The binder covers a largely helical face of the ribonuclease VapC from Actinomycetes. Nonpolar side chains and exposed backbone run across the middle of this surface, with acidic residues at its margins and a short strand to one side. All structures and effects described here are computational predictions, judged at the binding interface rather than measured.

Target sequence: MPEAVLDNSAYARIRTTPAVRDAVLEYVGSPLHTLRSVLVQRMEIGVSARDVAEYDAGMSVLAGMPVLPQTDAVVAVAHEMQRALVQRGTHRGPKVVDVVIAATALVHDAEVLHYDADYDLIADAEPRLRTRWVVPRGSVA

Starting binder, a 78-residue minibinder: MKIFKSSEEFSKEVDKTLLDFVKWYKENRGDELGDLLKPYLEFLKEKKLDFNLYNFYFYVNIMHPDDFEEFKKEKEKQ

Here is the predicted structure of the unmutated complex.
């Protein structure tokens, strides 16, 4: 059954972009779709908060996204993905955090739900990774 | 704040939390299920989605964040 990690590129648009808000709510509205979270992805959402109230609201949303464990397999896959990006010469495009999120998703058979073209670069380097633009690329700011 | 490790673990808690929030909303906002639920049900109909408590949790957190945070702060005092 499909599970996804909601990357900060999509999460950050929920409050400002109704199309993204609706797409996320539609995704979790299917009983076959659930959202999961990753430590570094949770930390990225948390650091973007402007105060404690915004931080707590973000953590409330994340409570519905059970955490995926950072296992030894995740460590290995993250290095393999980075090595594959180096082989392609695209390794300086994606943030290190994006690679860790992607590796965690791959190990736990989740897709990355995002609005960041850097996940296309990671998927090119690791075709087993499933990624999804939360709304079509270019359809929102 | 609670960190869940599985969907099963989350599911065991969400039903009670949402029920408690609905009761809190009734007591603190005057109008009951109509004000909270009608826009949610209209959203489900528009998007052709089935009702599920998982979706309702996210709907409440995204669409009613201030109310849900106030509810949680009051629950922590209990």
């Amino acid at each position: 059954m499909p599970e996804a990690v909601l990357d900060n590129s999509a999460y950050a648009r929920i409050r400002t972009t109704p199309a993204v808000r609706d797409a996320v709510l539609e995704y979790v509205g299917s009983p076959l779709h659930t959202l999961r979270s990753v430590l570094v992805q949770r930390m990225e959402i948390g650091v973007s908060a402007r105060d404690v109230a915004e931080y707590d609201a973000g953590m409330s949303v994340l409570a519905g996204m059970p955490v995926l464990p950072q296992t030894d397999a995740v460590v290995a896959v993250a290095h393999e993905m980075q090595r594959a990006l180096v082989q392609r010469g695209t390794h300086r495009g994606p943030k290190v955090v994006d690679v860790v999120i992607a590796a965690t998703a791959l190990v736990h058979d989740a897709e990355v739900l995002h609005y960041d073209a850097d996940y296309d670069l990671i998927a090119d380097a690791e075709p087993r990774l499933r990624t999804r633009w939360v709304v079509p690329r270019g359809s929102v700011a | 704040m609670k960190i869940f490790k599985s969907s099963e673990e989350f599911s065991k808690e969400v039903d009670k939390t949402l029920l408690d929030f609905v009761k809190w909303y009734k007591e603190n906002r005057g109008d009951e299920l109509g004000d909270l639920l009608k826009p949610y049900l209209e959203f489900l109909k528009e998007k052709k989605l089935d009702f599920n408590l998982y979706n309702f949790y996210f709907y409440v957190n995204i669409m009613h964040p201030d109310d849900f945070e106030e509810f949680k702060k009051e629950k922590e005092k209990q």

The binder's third helix, including Y54, Y57, F58 and I62, lies across the target's L25, V28, V61 and G64. Its second helix meets the target's D22 and E26, its fourth meets D56 and S60, and its N-terminal loop runs beside P66 and V67. Every change below is made in the binder and compared with the running best, initially the starting design.

## Round 1: K47→Y and L49→S

The modeled complex suggests that K47→Y with L49→S greatly loosens binding. In the starting binder, K47 on helix 2 forms a salt bridge with the target's E26, and loop residue L49 rests against the target's G29. The variant has no reliable placement, so its contacts are unknown. Losing the charge or the nonpolar bulk could be responsible, and neither change is kept.

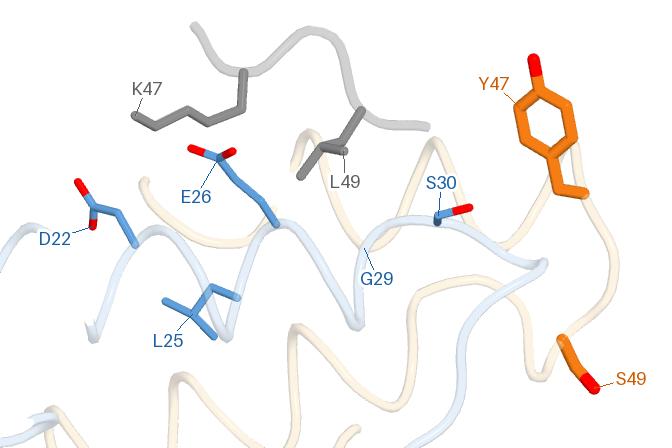
K47→Y and L49→S, laid onto the earlier pose near the target's E26 and G29, with old side chains gray, new ones orange and target residues blue. Only one of the repeated predictions is pictured each time, with dashes for its possible hydrogen bonds; the text follows the consensus of the predictions, so the two can differ.

## Round 2: S7→D

The S7→D variant is dropped, with far worse predicted binding. S7, on the binder's first helix, only grazes the target's E3, T34 and P66, and the aspartate version cannot be positioned with confidence. Repulsion from E3 is plausible, but such faint original contacts explain little.

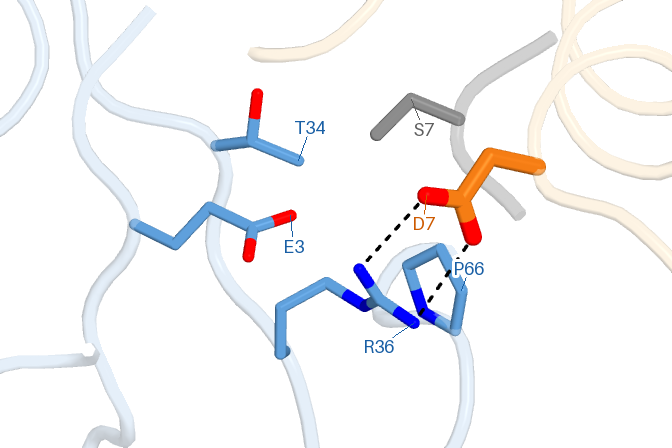
S7→D beside the target's E3, T34, R36 and P66.

## Round 3: F43→H and N55→R

The variant carrying F43→H and N55→R is a stronger predicted binder and becomes the running best. On helix 2, F43 covers the target's D22, L25 and E26, whereas histidine retains only D22. On helix 3, arginine preserves N55's hydrogen bond to the target's L25 backbone, adds one to the V28 backbone and lies against both residues. This round alone cannot apportion the credit.

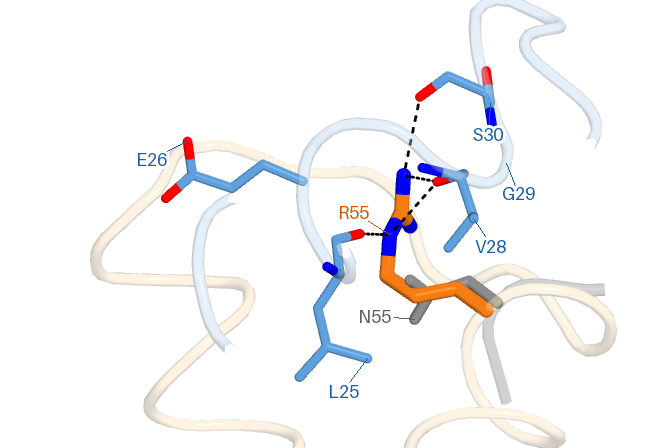
N55→R among the target's L25, E26, V28, G29 and S30.

## Round 4: N61→Q

N61→Q likely disfavors complex formation strongly and is set aside. N61, on the binder's third helix, hydrogen-bonds to the target's S60 and fits against S60 and V61. Glutamine offers the same amide on a longer arm, yet yields no trustworthy model of the complex. The site may have little room for extra length.

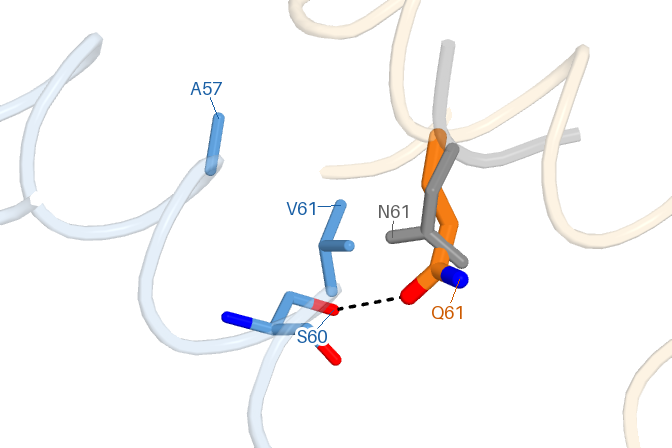
N61→Q next to the target's A57, S60 and V61.

## Round 5: I62→M

Introduced into this binder, I62→M is a large predicted setback and is not retained. The helix 3 isoleucine nestles among the target's I14, R21 and L25. Methionine keeps I14 but trades the others for V61, and the binder's R55 loses its bond to the target's V28 backbone. A slender, flexible chain may fill this patch less firmly than a stiffer one.

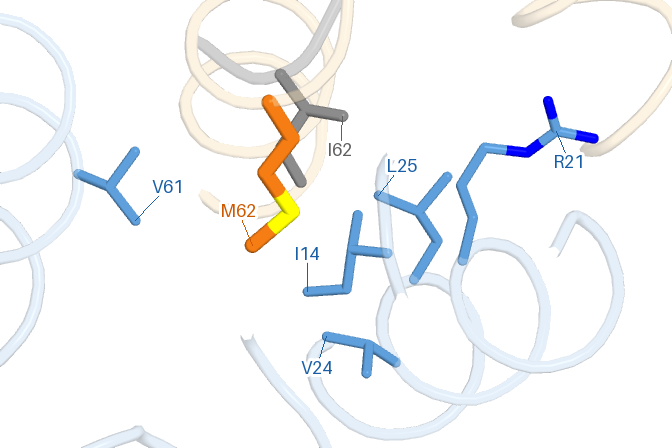
I62→M with the target's I14, R21, V24, L25 and V61.

## Round 6: Y59→H

After Y59→H, the binder is predicted to bind more loosely, so tyrosine stays. Y59 on helix 3 leans on the target's L25, which the smaller, more polar histidine scarcely reaches. The binder's R55 also loses its bond to the L25 backbone. The exposed leucine seems to benefit from a broad aromatic cover.

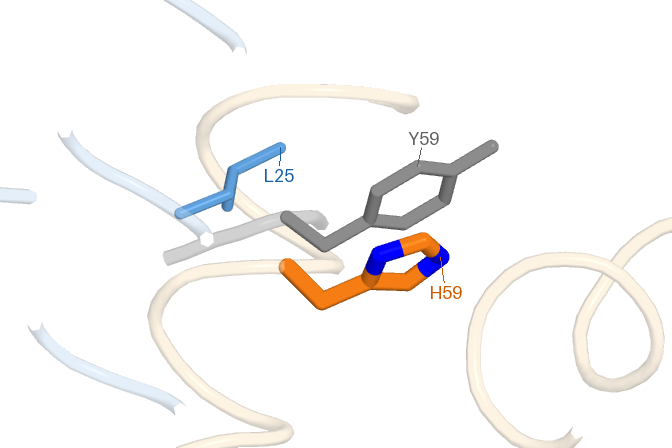
Y59→H beside the target's L25.

## Round 7: K5→R and K47→V

Modeling suggests that K5→R with K47→V loosens binding substantially, and both are discarded. The binder's K5 makes a backbone hydrogen bond with the target's R36, while arginine merely brushes R36 and P66. Valine at 47 cannot form the salt bridge to the target's E26 and hardly meets it. Separate polar anchors disappear together, so neither can be blamed alone.

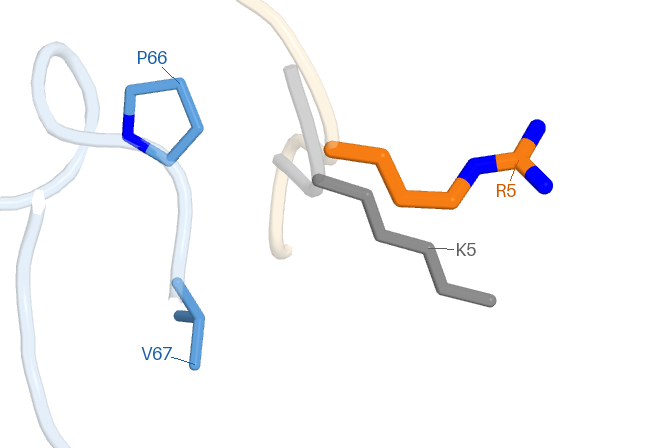
K5→R near the target's P66 and V67.

## Round 8: H43→F

The H43→F variant is a keeper, predicted to bind better, and is the new running best. Histidine touches only the target's D22, and the restored phenylalanine also reaches L25, probably a better partner for a nonpolar ring. The binder's F68 and E69 pick up the target's S60 as N61 loses its hydrogen bond there. The design now differs from the start only by N55→R, which credits the arginine with the gain in round 3.

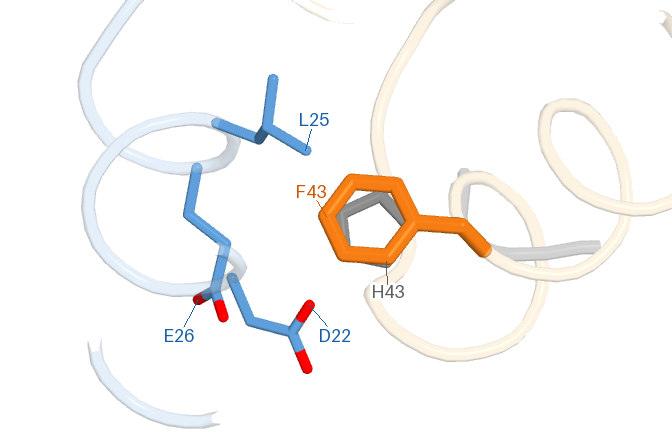
H43→F against the target's D22, L25 and E26.

## Round 9: F4→I and S6→I

The variant with F4→I and S6→I is a weaker predicted binder than the running best and goes no further. In the binder's N-terminal loop, F4 sits over the target's A63 and P66 and pairs backbone to backbone with V67, while S6 is marginal. Neither isoleucine holds a lasting contact, and the binder's M1, I3 and K5 lose their grip too. The loop appears to let go as a unit, through either change or both.

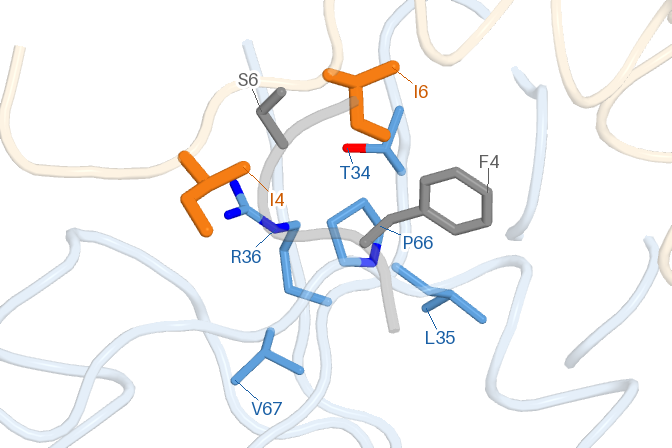
F4→I and S6→I, with the old binder laid onto the new pose, by the target's R36, P66 and V67.

## Round 10: M63→L

M63→L likely leaves complex formation about the same, so methionine remains. Both side chains lie against the target's R21 from helix 3. Elsewhere, the binder's R55 gains a hydrogen bond to the target's S30, and its F68 leaves S60. Either nonpolar residue seems adequate beside the arginine.

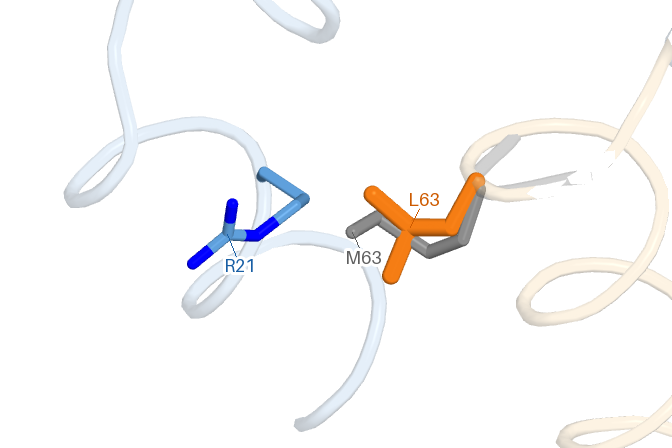
M63→L beside the target's R21.

## Round 11: R55→N and N61→Q

Introduced together, R55→N and N61→Q are a major predicted setback, and neither is adopted. Asparagine stays near the target's V28 and G29 but lacks arginine's hydrogen bonds to the L25 and V28 backbone. Glutamine at 61 keeps the target's V61 and loses S60. Earlier rounds count against both changes, though their shares here are unknown.

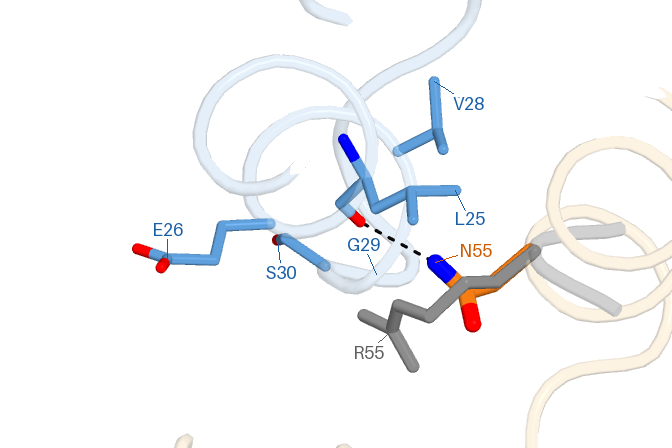
R55→N near the target's L25, V28 and G29.

## Round 12: Y57→Q

After Y57→Q, the binder is expected to bind far more loosely, and the change is rejected. Y57 on helix 3 hydrogen-bonds to the target's S60 backbone and lies over S60 and G64. Glutamine makes no persistent contact, and the binder's F4 and K5 lose their backbone hydrogen bonds to the target. Glycine leaves a flat surface that a ring probably covers better than a flexible chain.

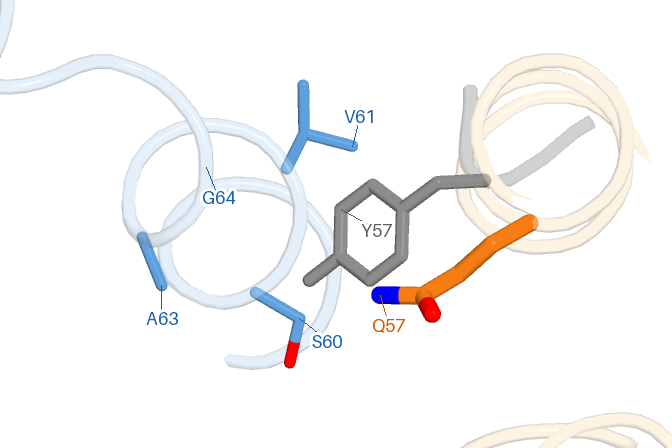
Y57→Q with the target's S60, V61, A63 and G64.

## Round 13: L49→E

The model suggests that L49→E loosens binding sharply, so leucine is retained. In the running best, this loop residue rests against the target's E26. Glutamate finds no stable partner, the binder shifts, and its I3 and F4 come away from the target's V67 and P66. Placing a negative charge beside E26 is a plausible cause.

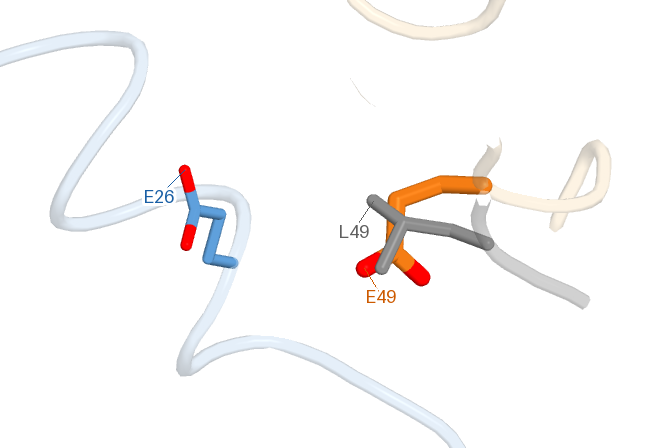
L49→E beside the target's E26.

## Round 14: Y57→N and E69→D

The variant with Y57→N and E69→D is dropped, its predicted binding far worse. Asparagine barely reaches the target's S60, giving up tyrosine's hydrogen bond and its cover of G64. On helix 4, aspartate loses E69's bond to S60, touches the target's A53 and sits close to the like-charged D56. The tyrosine loss echoes round 12, but the aspartate may contribute.

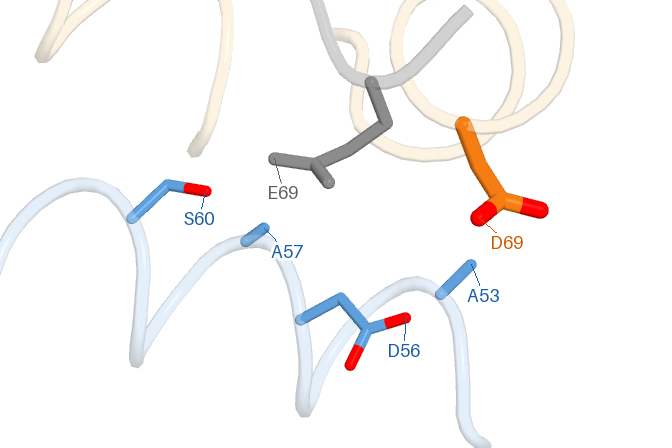
E69→D among the target's A53, D56, A57 and S60.

## Round 15: N61→T

The N61→T variant is a stronger predicted binder and takes over as the running best. Threonine touches the target's S60 and V61, just as asparagine does. The binder's I62 now also reaches V61, and its R55 bonds to the target's S30, although its E69 lies close to the acidic D56. Threonine's compact shape and methyl group may suit the valine, but the contacts alone do not settle why it helps.

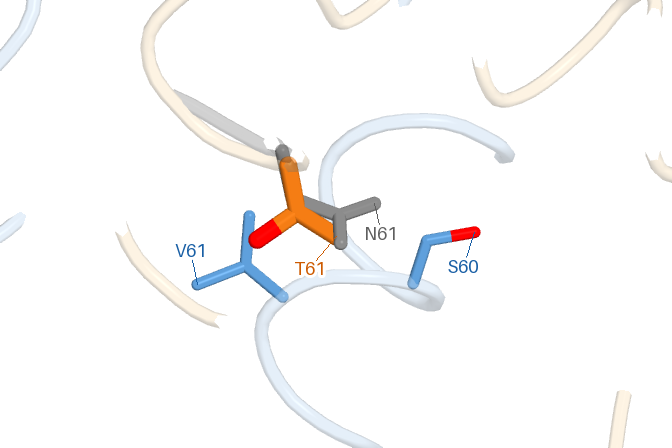
N61→T against the target's S60 and V61.

## Round 16: Y57→K

Y57→K likely disfavors complex formation by a wide margin and is not carried forward. Lysine preserves the hydrogen bond to the target's S60 backbone but leaves G64 uncovered, and the binder's M1, I3 and F4 lose contacts. The hydrogen bond alone thus seems insufficient. The ring may both cover the glycine and help seat the N-terminal loop.

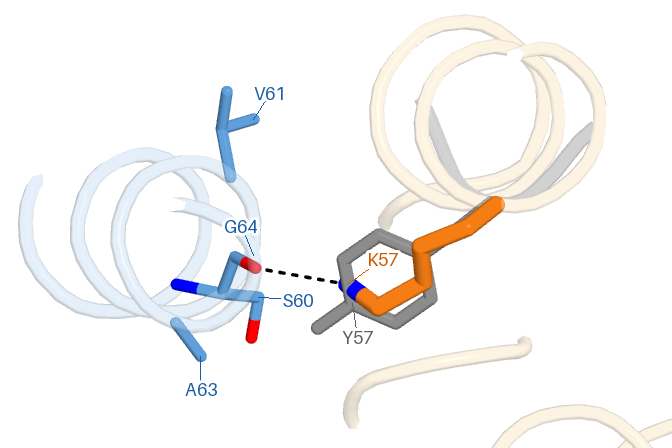
Y57→K with the target's S60, V61, A63 and G64.

## Round 17: R55→Q and I62→F

Introduced as a pair, R55→Q and I62→F are predicted to be roughly neutral, and the running best stands. Glutamine keeps the bond to the target's L25 backbone but loses those to V28 and S30, while the binder's N52 picks up the V28 backbone. Phenylalanine retains the target's I14 and V61 and exchanges R21 for V24 and L25. Each change may be tolerated, or one may offset the other.

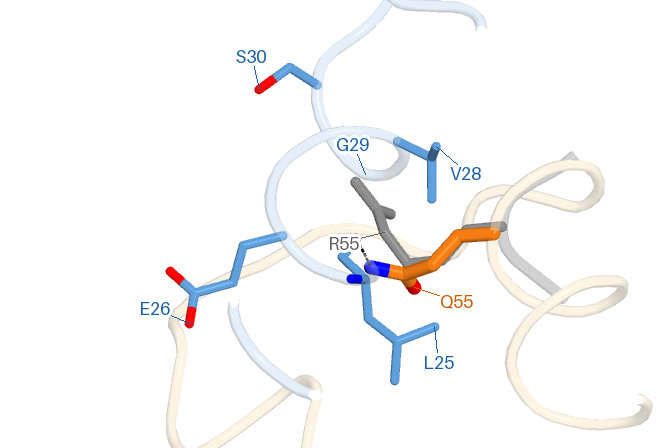
R55→Q near the target's L25, V28, G29 and S30.

## Round 18: M63→L

After M63→L, now alongside T61, the binder is predicted to bind much as before, and methionine again stays. Leucine takes over the contact with the target's R21. The binder's E69 is no longer close to the target's D56, with no clear benefit.

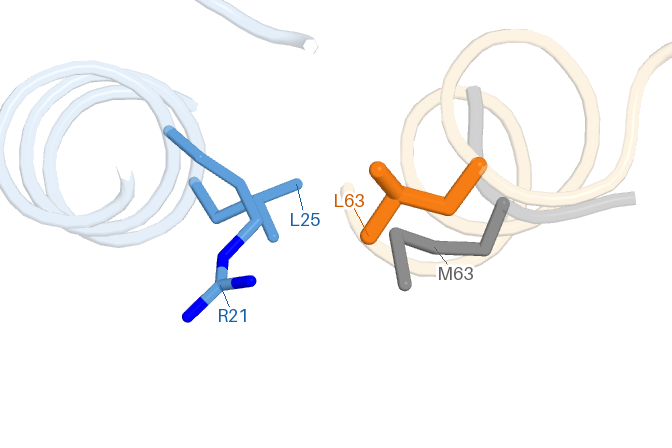
M63→L by the target's R21 and L25.

## Round 19: R55→D

The modeled complex suggests that R55→D greatly loosens binding, so arginine is kept. Aspartate touches the target's V28 and G29 but loses the hydrogen bonds to L25, V28 and S30. Its carboxylate cannot donate to backbone carbonyls, and it may also be repelled by the target's nearby E26.

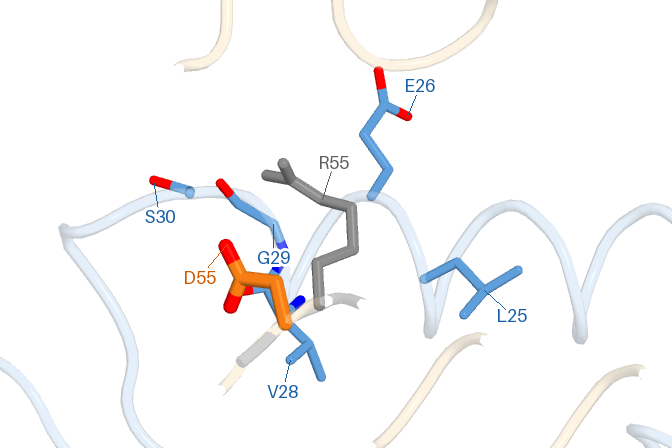
R55→D among the target's L25, E26, V28, G29 and S30.

## What the target wants

The best design overall is the round 15 binder, which carries N55→R and N61→T and is predicted to bind far better than the start, with a confidently modeled interface.

Final sequence: MKIFKSSEEFSKEVDKTLLDFVKWYKENRGDELGDLLKPYLEFLKEKKLDFNLYRFYFYVTIMHPDDFEEFKKEKEKQ

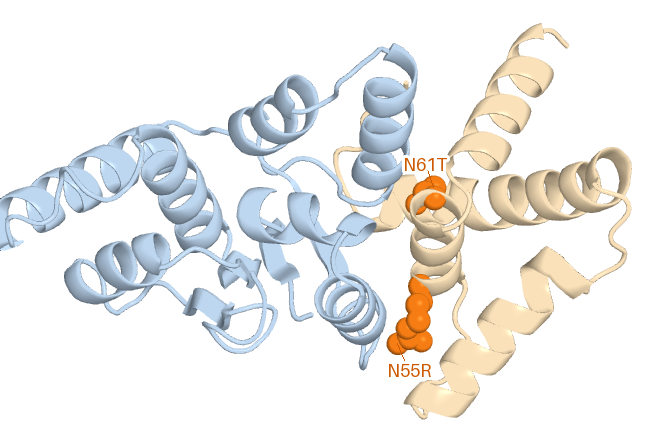
The whole final complex, with the target pale blue, the binder pale orange and the side chains that differ from the start as orange spheres.

The predictions favor an interface carried by the binder's third helix. Position 55 does best with a long hydrogen-bond donor, arginine, reaching the target's L25 and V28 backbone. Position 57 wants tyrosine over the target's S60 and G64, and position 61 a compact threonine against S60 and V61. Isoleucine suits position 62, where phenylalanine holds up when paired with Q55, and position 63 accepts methionine or leucine. The binder's Y54 and F58 make broad central contacts but remain untested.

Around that core, the predictions favor the binder's F43 and Y59 over the target's L25, and its L49 beside E26. The K47 salt bridge and the N-terminal F4 and K5 also look worth preserving, although they are changed only in pairs.

The models argue against acidic side chains at binder positions 7, 49 and 55, all near target glutamates. They also disfavor histidine at 43 or 59, glutamine at 61, methionine at 62, and trading the ring at 57 for a flexible polar chain, even one that keeps the hydrogen bond.